# Fitting a nanobody to an MbtH protein

A methionine sits in a loop of the MbtH protein from Streptomycetaceae, its greasy, flexible side chain flanked in sequence by a charged aspartate and arginine. This small protein was the target for a nanobody. All structures and outcomes described here are a structural model's predictions, plausible but untested by experiment.

Target sequence: MTVEDTRWSVVINDEEQYSIWAAGRDVPVGWRIVRVDGVDVEGSREDCLAHIERVWTDMRPKSLRDRLARRAEAEARQSAARPSAS

Starting nanobody: QVQLVESGGGSVQAGGSLRLSCAASGSSISYYNFGWYRQAPGKQRELVAAISFGGNTNYADFVKGRFTISRDNAKNTVYLQMNSLKPEDTAVYYCKATAVILYSSDGEYDYWGQGTQVTVSS

Folding the sequences together gives this model.
């Protein structure tokens, strides 16, 4: 089978990381097919990779982003508490 | 599937430069995204710079143009050029690779190096 004959799907995990997966096989545990307007994102290998390059702009894992956001909120509350005591 | 080894760390005076390397083996890096992370004592690991398989780059705000991430797919290596180093940059620096193509349902897709120490004296 040549690369041109293979359909690929764009898949995403719970950390909002993207990959491609050959269509026609069960998607790996922890991954799900990306859909745009209810339609699976699939096509040639090149089209799927181009989709990822366009949409994946923050490559930090979601768990890290969430930890940084909680830390920033905590620091903001500490700073507001000190100045607002006036 | 891919193994990462960082090198290029060490001690340097403030204002100095270091170039970190992340050498990959076991797979071509052509369809991997890479990130450099750092962890200072008492802090959470944080992203420093990232480069996509297509060459797009992201930098943390604290970098302020001082660091440059690059990749050389022919040498299977990702670099972090660090200039104008400050004592605040002292940390262990880690390379992370994330696969963009999955071939196996039970394969790993995130890979970390063991880290390289960077120490910046005032």
């Amino acid at each position: 089978m040549t690369v041109e004959d293979t359909r690929w799907s764009v898949v995403i995990n719970d950390e909002e990381q993207y990959s491609i997966w050959a269509a026609g096989r069960d998607v790996p545990v922890g991954w799900r097919i990306v859909r745009v307007d209810g339609v699976d994102v699939e096509g040639s290998r090149e089209d799927c990779l181009a989709h990822i390059e366009r949409v994946w702009t923050d490559m930090r894992p979601k768990s890290l982003r969430d930890r940084l956001a909680r830390r920033a909120e905590a620091e903001a509350r500490q700073s507001a508490a000190r100045p607002s005591a006036s | 599937q891919v193994q990462l080894v960082e090198s290029g760390g060490g001690s340097v005076q403030a204002g100095g430069s270091l170039r970190l390397s992340c050498a990959a083996s076991g797979s071509s890096i052509s369809y991997y995204n890479f990130g450099w992370y750092r962890q200072a004592p008492g802090k959470q690991r944080e992203l420093v710079a990232a480069i996509s398989f297509g060459g797009n780059t992201n930098y943390a705000d604290f970098v302020k143009g001082r660091f440059t991430i690059s990749r050389d797919n022919a040498k299977n290596t990702v670099y972090l050029q660090m200039n104008s180093l400050k004592p605040e940059d002292t940390a262990v620096y880690y390379c992370k690779a994330t696969a963009v193509i999955l071939y196996s349902s039970d394969g790993e897709y995130d890979y970390w190096g063991q880290g390289t120490q960077v120490t910046v004296s005032s």

Each candidate was made from the best design so far, called the working design, and compared with it. Numbering runs sequentially along each chain, with no antibody scheme, and residues belong to the nanobody unless marked as the target's.

## The nanobody's binding loops

The first candidate carried S52->L/G54->Y, enlarging two small residues in CDR2, the second binding loop. Their original contacts were unknown, because the starting nanobody could not be placed reliably on the target. Predicted affinity was lower. The candidate's placement was also uncertain, leaving no structural explanation.

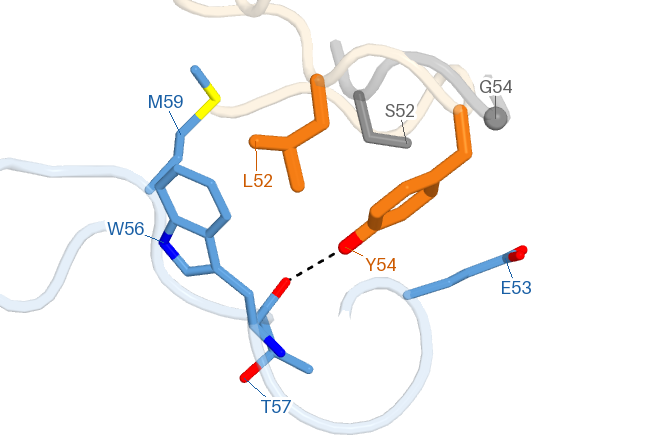
S52->L/G54->Y near target E53, W56, T57 and M59, with old side chains gray, new ones orange and target residues blue. Only one of the repeated predictions is pictured each time, with dashes for its possible hydrogen bonds; the discussion ignores those that don't recur across predictions.

Y32->L/S52->N/L102->F/Y103->G changed all three loops, again at positions with no known partners. It came out behind in the prediction. Two tyrosines were gone, but without a dependable complex no single substitution could be blamed.

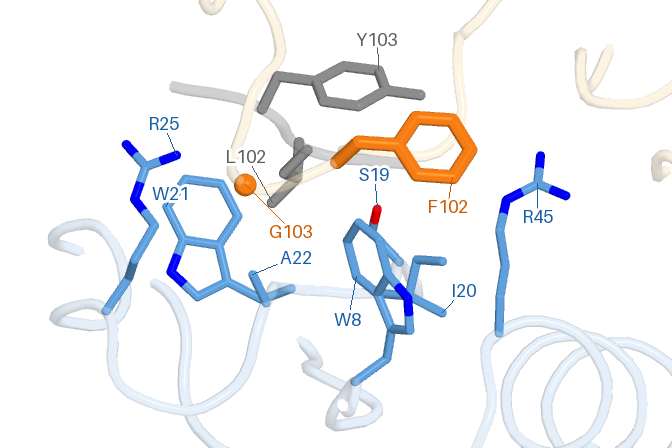
L102->F and Y103->G with target S19, I20, W21 and R25.

Next came Y31->F/I51->V/N56->G/L102->F, also on the unplaced starting nanobody. The predicted effect was negative. No trustworthy contacts emerged to explain it.

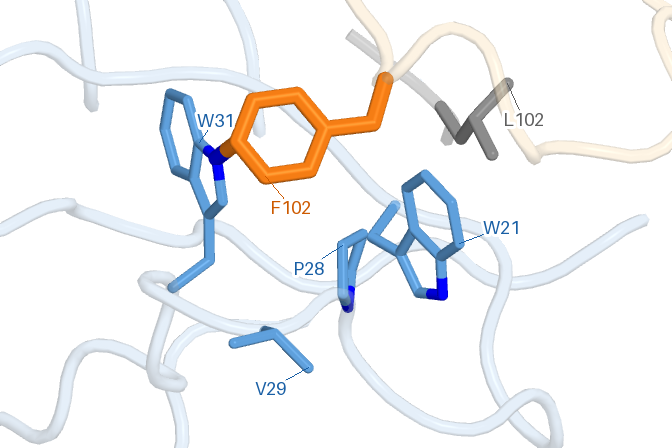
L102->F in an overlay of the two designs, with target W21, P28, V29 and W31.

T98->V exchanged a hydroxyl for a methyl group at a CDR3 position with no established contact. Predicted affinity was essentially unchanged, and the starting sequence remained the working design. V98 only grazed target Q17, probably too lightly to matter.

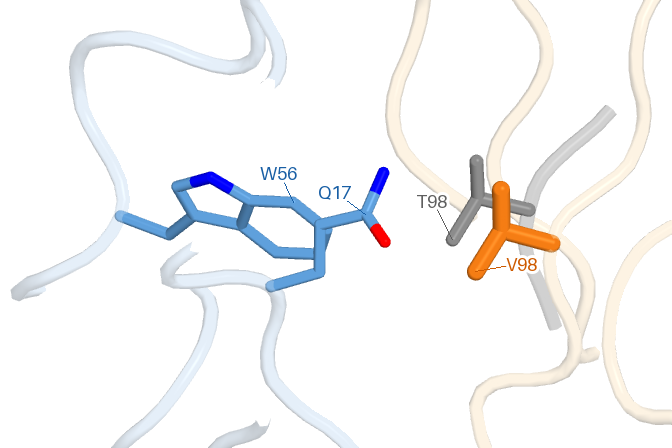
T98->V with target Q17 and W56.

V100->L added one carbon to another CDR3 residue whose partners were unknown. The result was a large predicted gain, and this became the working design.

The nanobody now had a defined position. The backbone of L100 hydrogen-bonded to target S19 and to the backbone of target I20, both in a strand, while its side chain rested against target L49 and I52. Leucine reaches farther than valine, which likely let one residue engage both the strand and the hydrophobic side of a helix.

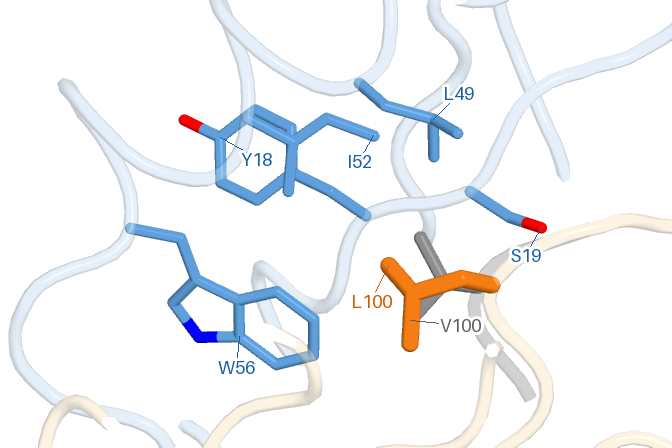
V100->L with target Y18, S19, L49, I52 and W56.

## The target's strand and its surroundings

F53->H/A99->D replaced a phenylalanine lying against target L49 and E53, and an alanine whose backbone bonded to target S19. The modelled interaction got weaker. H53 kept contact with target L49 and bonded to its backbone, but D99 scarcely reached target S19. L100 and I101 also lost their bonds to that serine, and L100 left target I52. A loosened CDR3 may have been the cost in this setting, though neither substitution was tested alone.

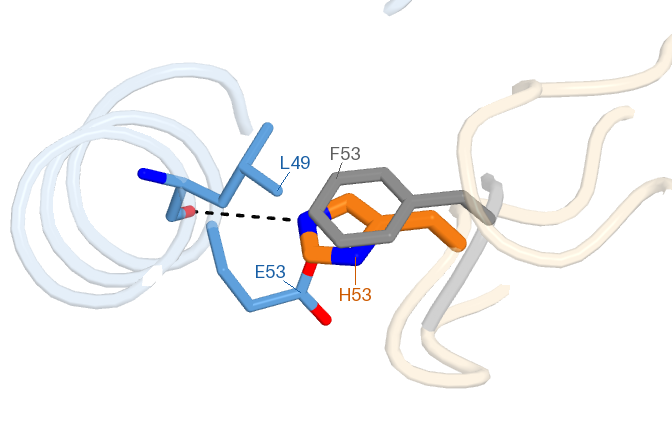
F53->H with target L49 and E53.

In N58->K/Y103->Q, the asparagine had hydrogen-bonded to the backbone of target T57 and M59, and the tyrosine's backbone to target R25. Predicted affinity fell sharply, and the nanobody could no longer be placed with confidence. Asparagine's short amide can both donate and accept hydrogen bonds, so a long, charged lysine was plausibly a poor replacement, although Q103 may have contributed.

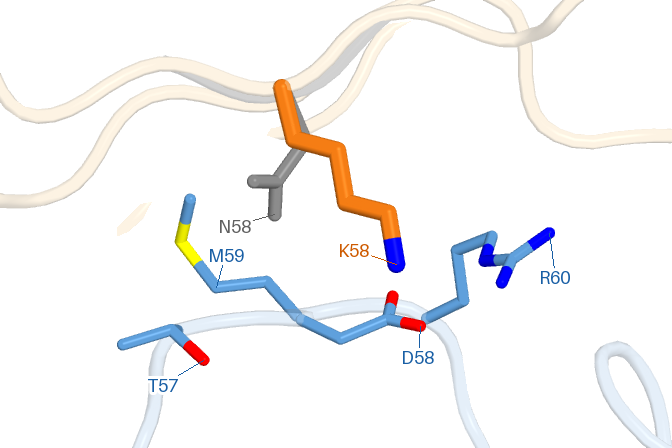
N58->K in an overlay of the two designs, with target T57, D58, M59 and R60.

L102->F/S105->W put two aromatic residues into CDR3. L102 had nestled against target S19, W21 and W31 and shared a backbone bond with target I20, while S105 touched target P28. This candidate came out far behind in the prediction. Both new residues kept those partners, but A99 and I101 lost their backbone bonds to target S19. The added bulk may have shifted the loop, though the contacts only partly explain so large a drop.

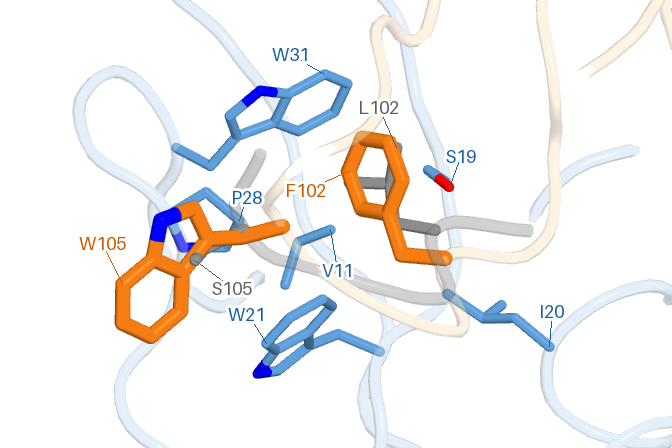
L102->F/S105->W with target S19, I20, W21, P28 and W31.

N58->G/I101->P removed the amide that held the target's methionine loop, along with an isoleucine that touched target W8 and I20 and bonded through its backbone to target S19. A predicted loss followed. The nanobody sat differently, with P101 against target V34 and backbone-bonded to target Y18, and G58 just brushing target V39. Glycine has no side chain and proline no backbone NH, so either could have undone the earlier arrangement.

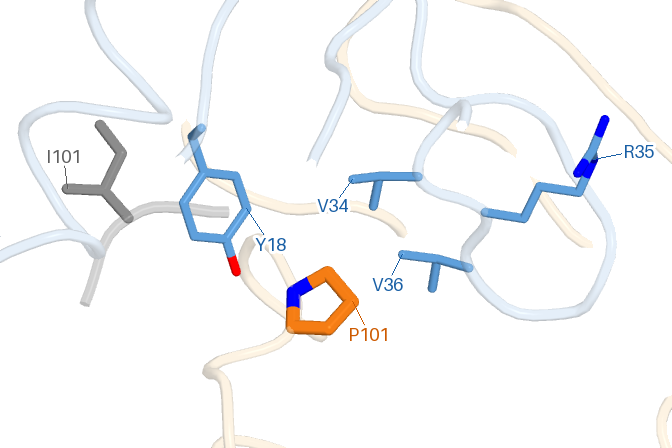
I101->P in an overlay of the two designs, with target Y18, V34, R35 and V36.

Y31->R/I51->F/I101->L/S104->N changed that isoleucine again, together with a tyrosine resting on target L49. I51 had only skimmed target M59, and S104 target W21 and R25. The predicted effect was strongly negative, with no reliable complex to inspect. A charge beside target L49 or a reshaped side chain at 101 might have spoiled hydrophobic packing, but the cause remained open.

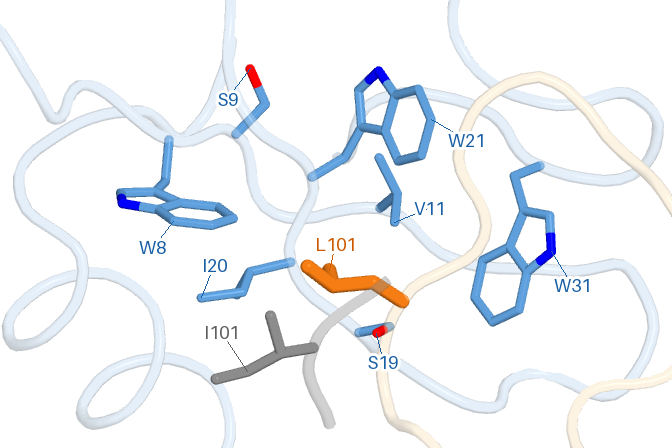
I101->L in an overlay of the two designs, with target W8, S19, I20 and W21.

## The helix and the methionine loop

S52->T/N56->K/S104->R/S105->E altered two hydrogen-bond partners of target E53, namely S52 and N56. S52 also touched target M59, while S104 lay loosely by target W21 and R25, and S105 met target P28. The modelled interaction became much weaker, and the placement uncertain. A lysine might seem a natural partner for glutamate, but the geometry of small polar groups may have mattered more than charge. The CDR3 substitutions could also have been responsible.

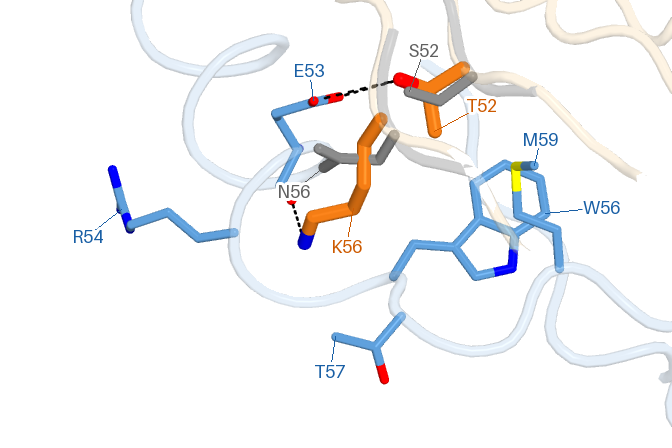
S52->T and N56->K with target E53, R54, W56 and M59.

In N33->M/A50->M/G55->H/A99->D, the first two residues had both touched target M59. G55 had hardly met target E53, and A99 had its backbone bond to target S19. Predicted affinity was higher, and all four substitutions entered the working design.

Both methionines stayed on target M59, with M33 extending to target W56 and M50 to target R60. The backbones of H55 and N56 bonded to target E53, Y31 reached target R45, and framework L47 met target L64. Several hydrogen bonds went: Q44 to target R67, the N56 side chain to target E53, and positions 99 and 100 to target S19. Broader packing by the flexible methionines plausibly helped outweigh these losses, and D99 may simply have been carried along.

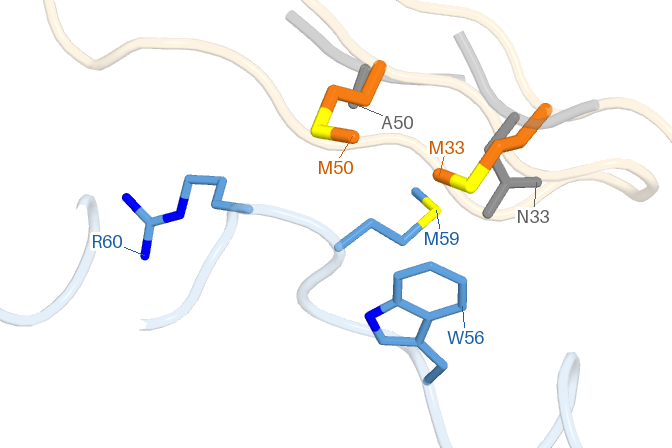
N33->M and A50->M with target W56, M59 and R60.

F53->H/Y103->T revisited the phenylalanine on target L49 and E53, and shortened a tyrosine that by now only brushed target W21 and R25. The pair came out ahead in the prediction and was kept.

H53 preserved both contacts and added a hydrogen bond to the backbone of target L49, which a phenyl ring cannot make. T103 barely met target W21, while Y31 gained a bond to target E46 and L102 settled against target S19. Histidine had appeared earlier in a losing pair, so either its value depended on its surroundings or its companion substitutions decided the results.

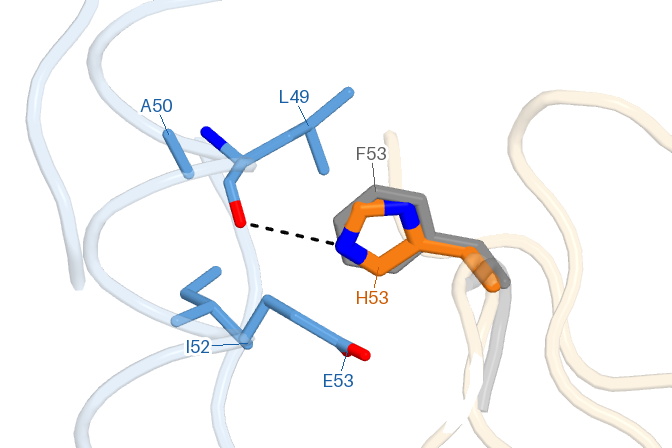
F53->H with target L49, A50, I52 and E53.

## Across the CDR2 and CDR3 contact surfaces

M50->W/T57->F/L100->T/S104->W replaced the methionine on target M59 and R60, and the leucine linking target I20 and L49. The nanobody's T57 and S104 had made only glancing contact with target M59 and W21, respectively. The predicted loss was large, and no dependable placement remained. Threonine is short and branched like the original valine, so it probably lacked leucine's reach. Three new aromatic residues may also have crowded the interface.

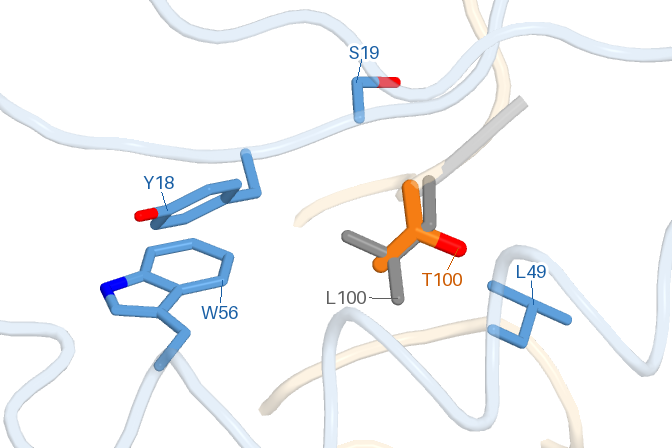
L100->T with target Y18, S19, L49 and W56.

Y31->F/L102->H changed a tyrosine that lay on target R45 and L49 and bonded to target E46, plus the leucine against target S19, W21, P28 and W31. The prediction was about level, so the working design stayed. F31 kept the packing without the hydrogen bond. H102 lost target P28 but bonded to target S19 and retained the backbone pairing with target I20. The changes may have offset each other, or each may have mattered little.

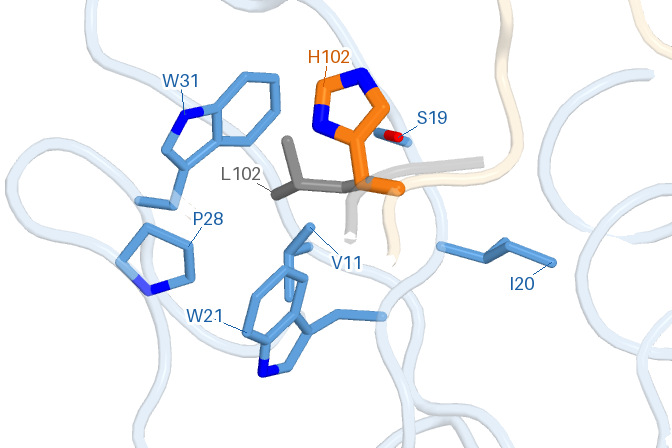
L102->H with target S19, I20, W21, P28 and W31.

S52->M/N56->Y/N58->I/T103->I made four polar positions larger and greasier. S52 and N56 had bonded to target E53, and N58 to the backbone of target T57 and M59, while T103 grazed target W21. Predicted affinity was far lower. The complex was too uncertain to read, but stripping three small hydrogen-bonding side chains from CDR2 was a likely cause.

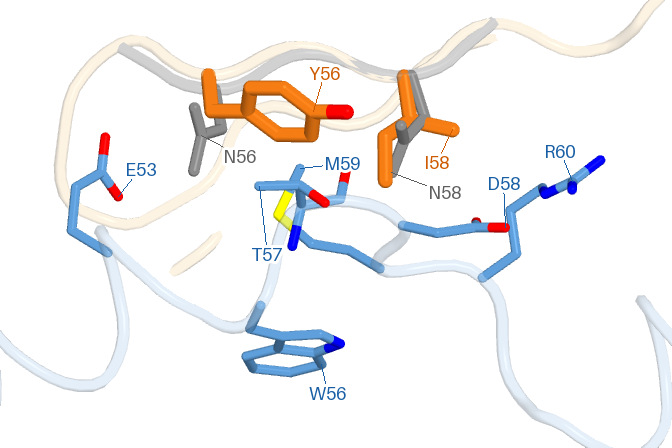
N56->Y and N58->I in an overlay of the two designs, with target E53, T57, D58 and M59.

L100->T/L102->I/T103->V/S104->R exchanged both leucines that paired with the backbone of target I20, and two residues at the fringe of target W21. The modelled interaction weakened. T100 kept its pairing and added a backbone bond to target S19, but lost target L49. I102 lost its pairing and its contacts with target W21 and P28, while V103 and R104 stayed peripheral. Side chains that branch next to the backbone seemed less suited to positions 100 and 102.

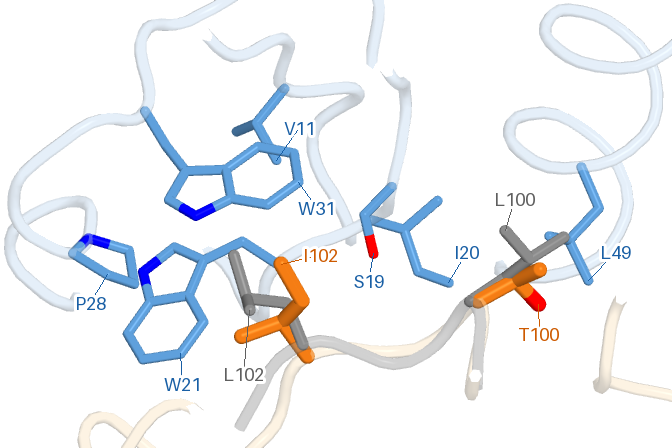
L102->I and L100->T with target S19, I20, W21, P28, W31 and L49.

S52->R/T57->F replaced the serine that bonded to target E53 and touched target M59, and a threonine that hardly reached that methionine. The predicted effect was strongly negative. R52 formed a salt bridge with target E53, bonded to the backbone of target W56 and lay against target W56 and M59, while F57 contributed little contact. L100 and L102 even gained backbone bonds to target S19, but Y31 lost its hold on target R45, E46 and L49. Accommodating the larger residues may have tilted CDR1 off the helix, a cost that attractive local contacts did not repay.

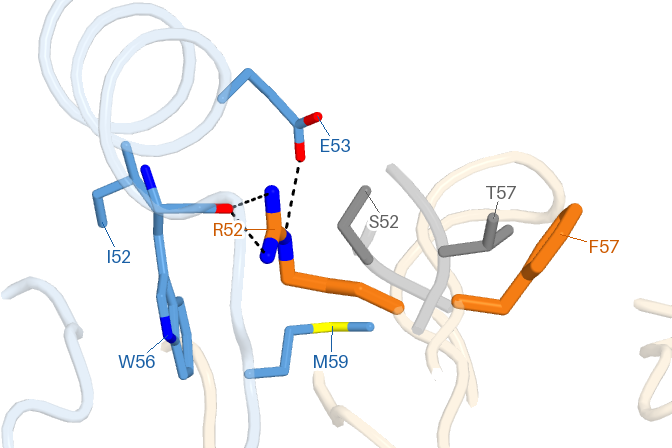
S52->R/T57->F with target I52, E53, W56 and M59.

## The whole interface

The best design carried N33->M/A50->M/F53->H/G55->H/A99->D/V100->L/Y103->T. It came out far ahead of the start in the prediction, with a confidently modelled interface.

Final nanobody: QVQLVESGGGSVQAGGSLRLSCAASGSSISYYMFGWYRQAPGKQRELVAMISHGHNTNYADFVKGRFTISRDNAKNTVYLQMNSLKPEDTAVYYCKATDLILTSSDGEYDYWGQGTQVTVSS

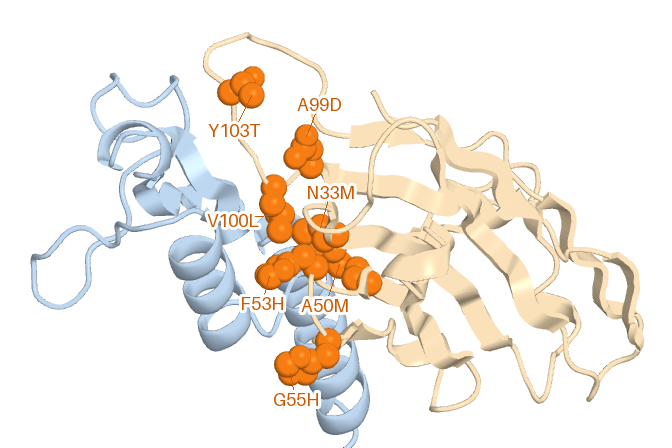
The final complex, with the target pale blue, the nanobody pale orange and side chains that differ from the start as orange spheres.

Along the target's strand, the predictions favored a CDR3 that paired its backbone with target I20 and supplied hydrophobic side chains. Leucine at 100, reaching target L49, was the only gain traced to a single substitution. I101 covered target W8 and I20, and L102 met target W21 and W31, where histidine also appeared tolerable.

Along the helix, they favored an aromatic residue at 31 against target R45 and L49, with the polar S52, H53, H55 and N56 gathered around target E53. At the target's M59 loop, the preferred design used flexible methionines at 33 and 50 and the amide of N58 to hold the backbone, with framework L47 against target R60 and L64.

The predictions argued against short, branched residues at 100, proline at 101, replacing the small polar residues at 52, 56 and 58, and adding aromatic bulk around the CDR3 tip. Most of those warnings came from grouped substitutions, so they apply most firmly to the combinations tried. Overall, the modelled target favored a binder that held its strand, helix and methionine loop at once.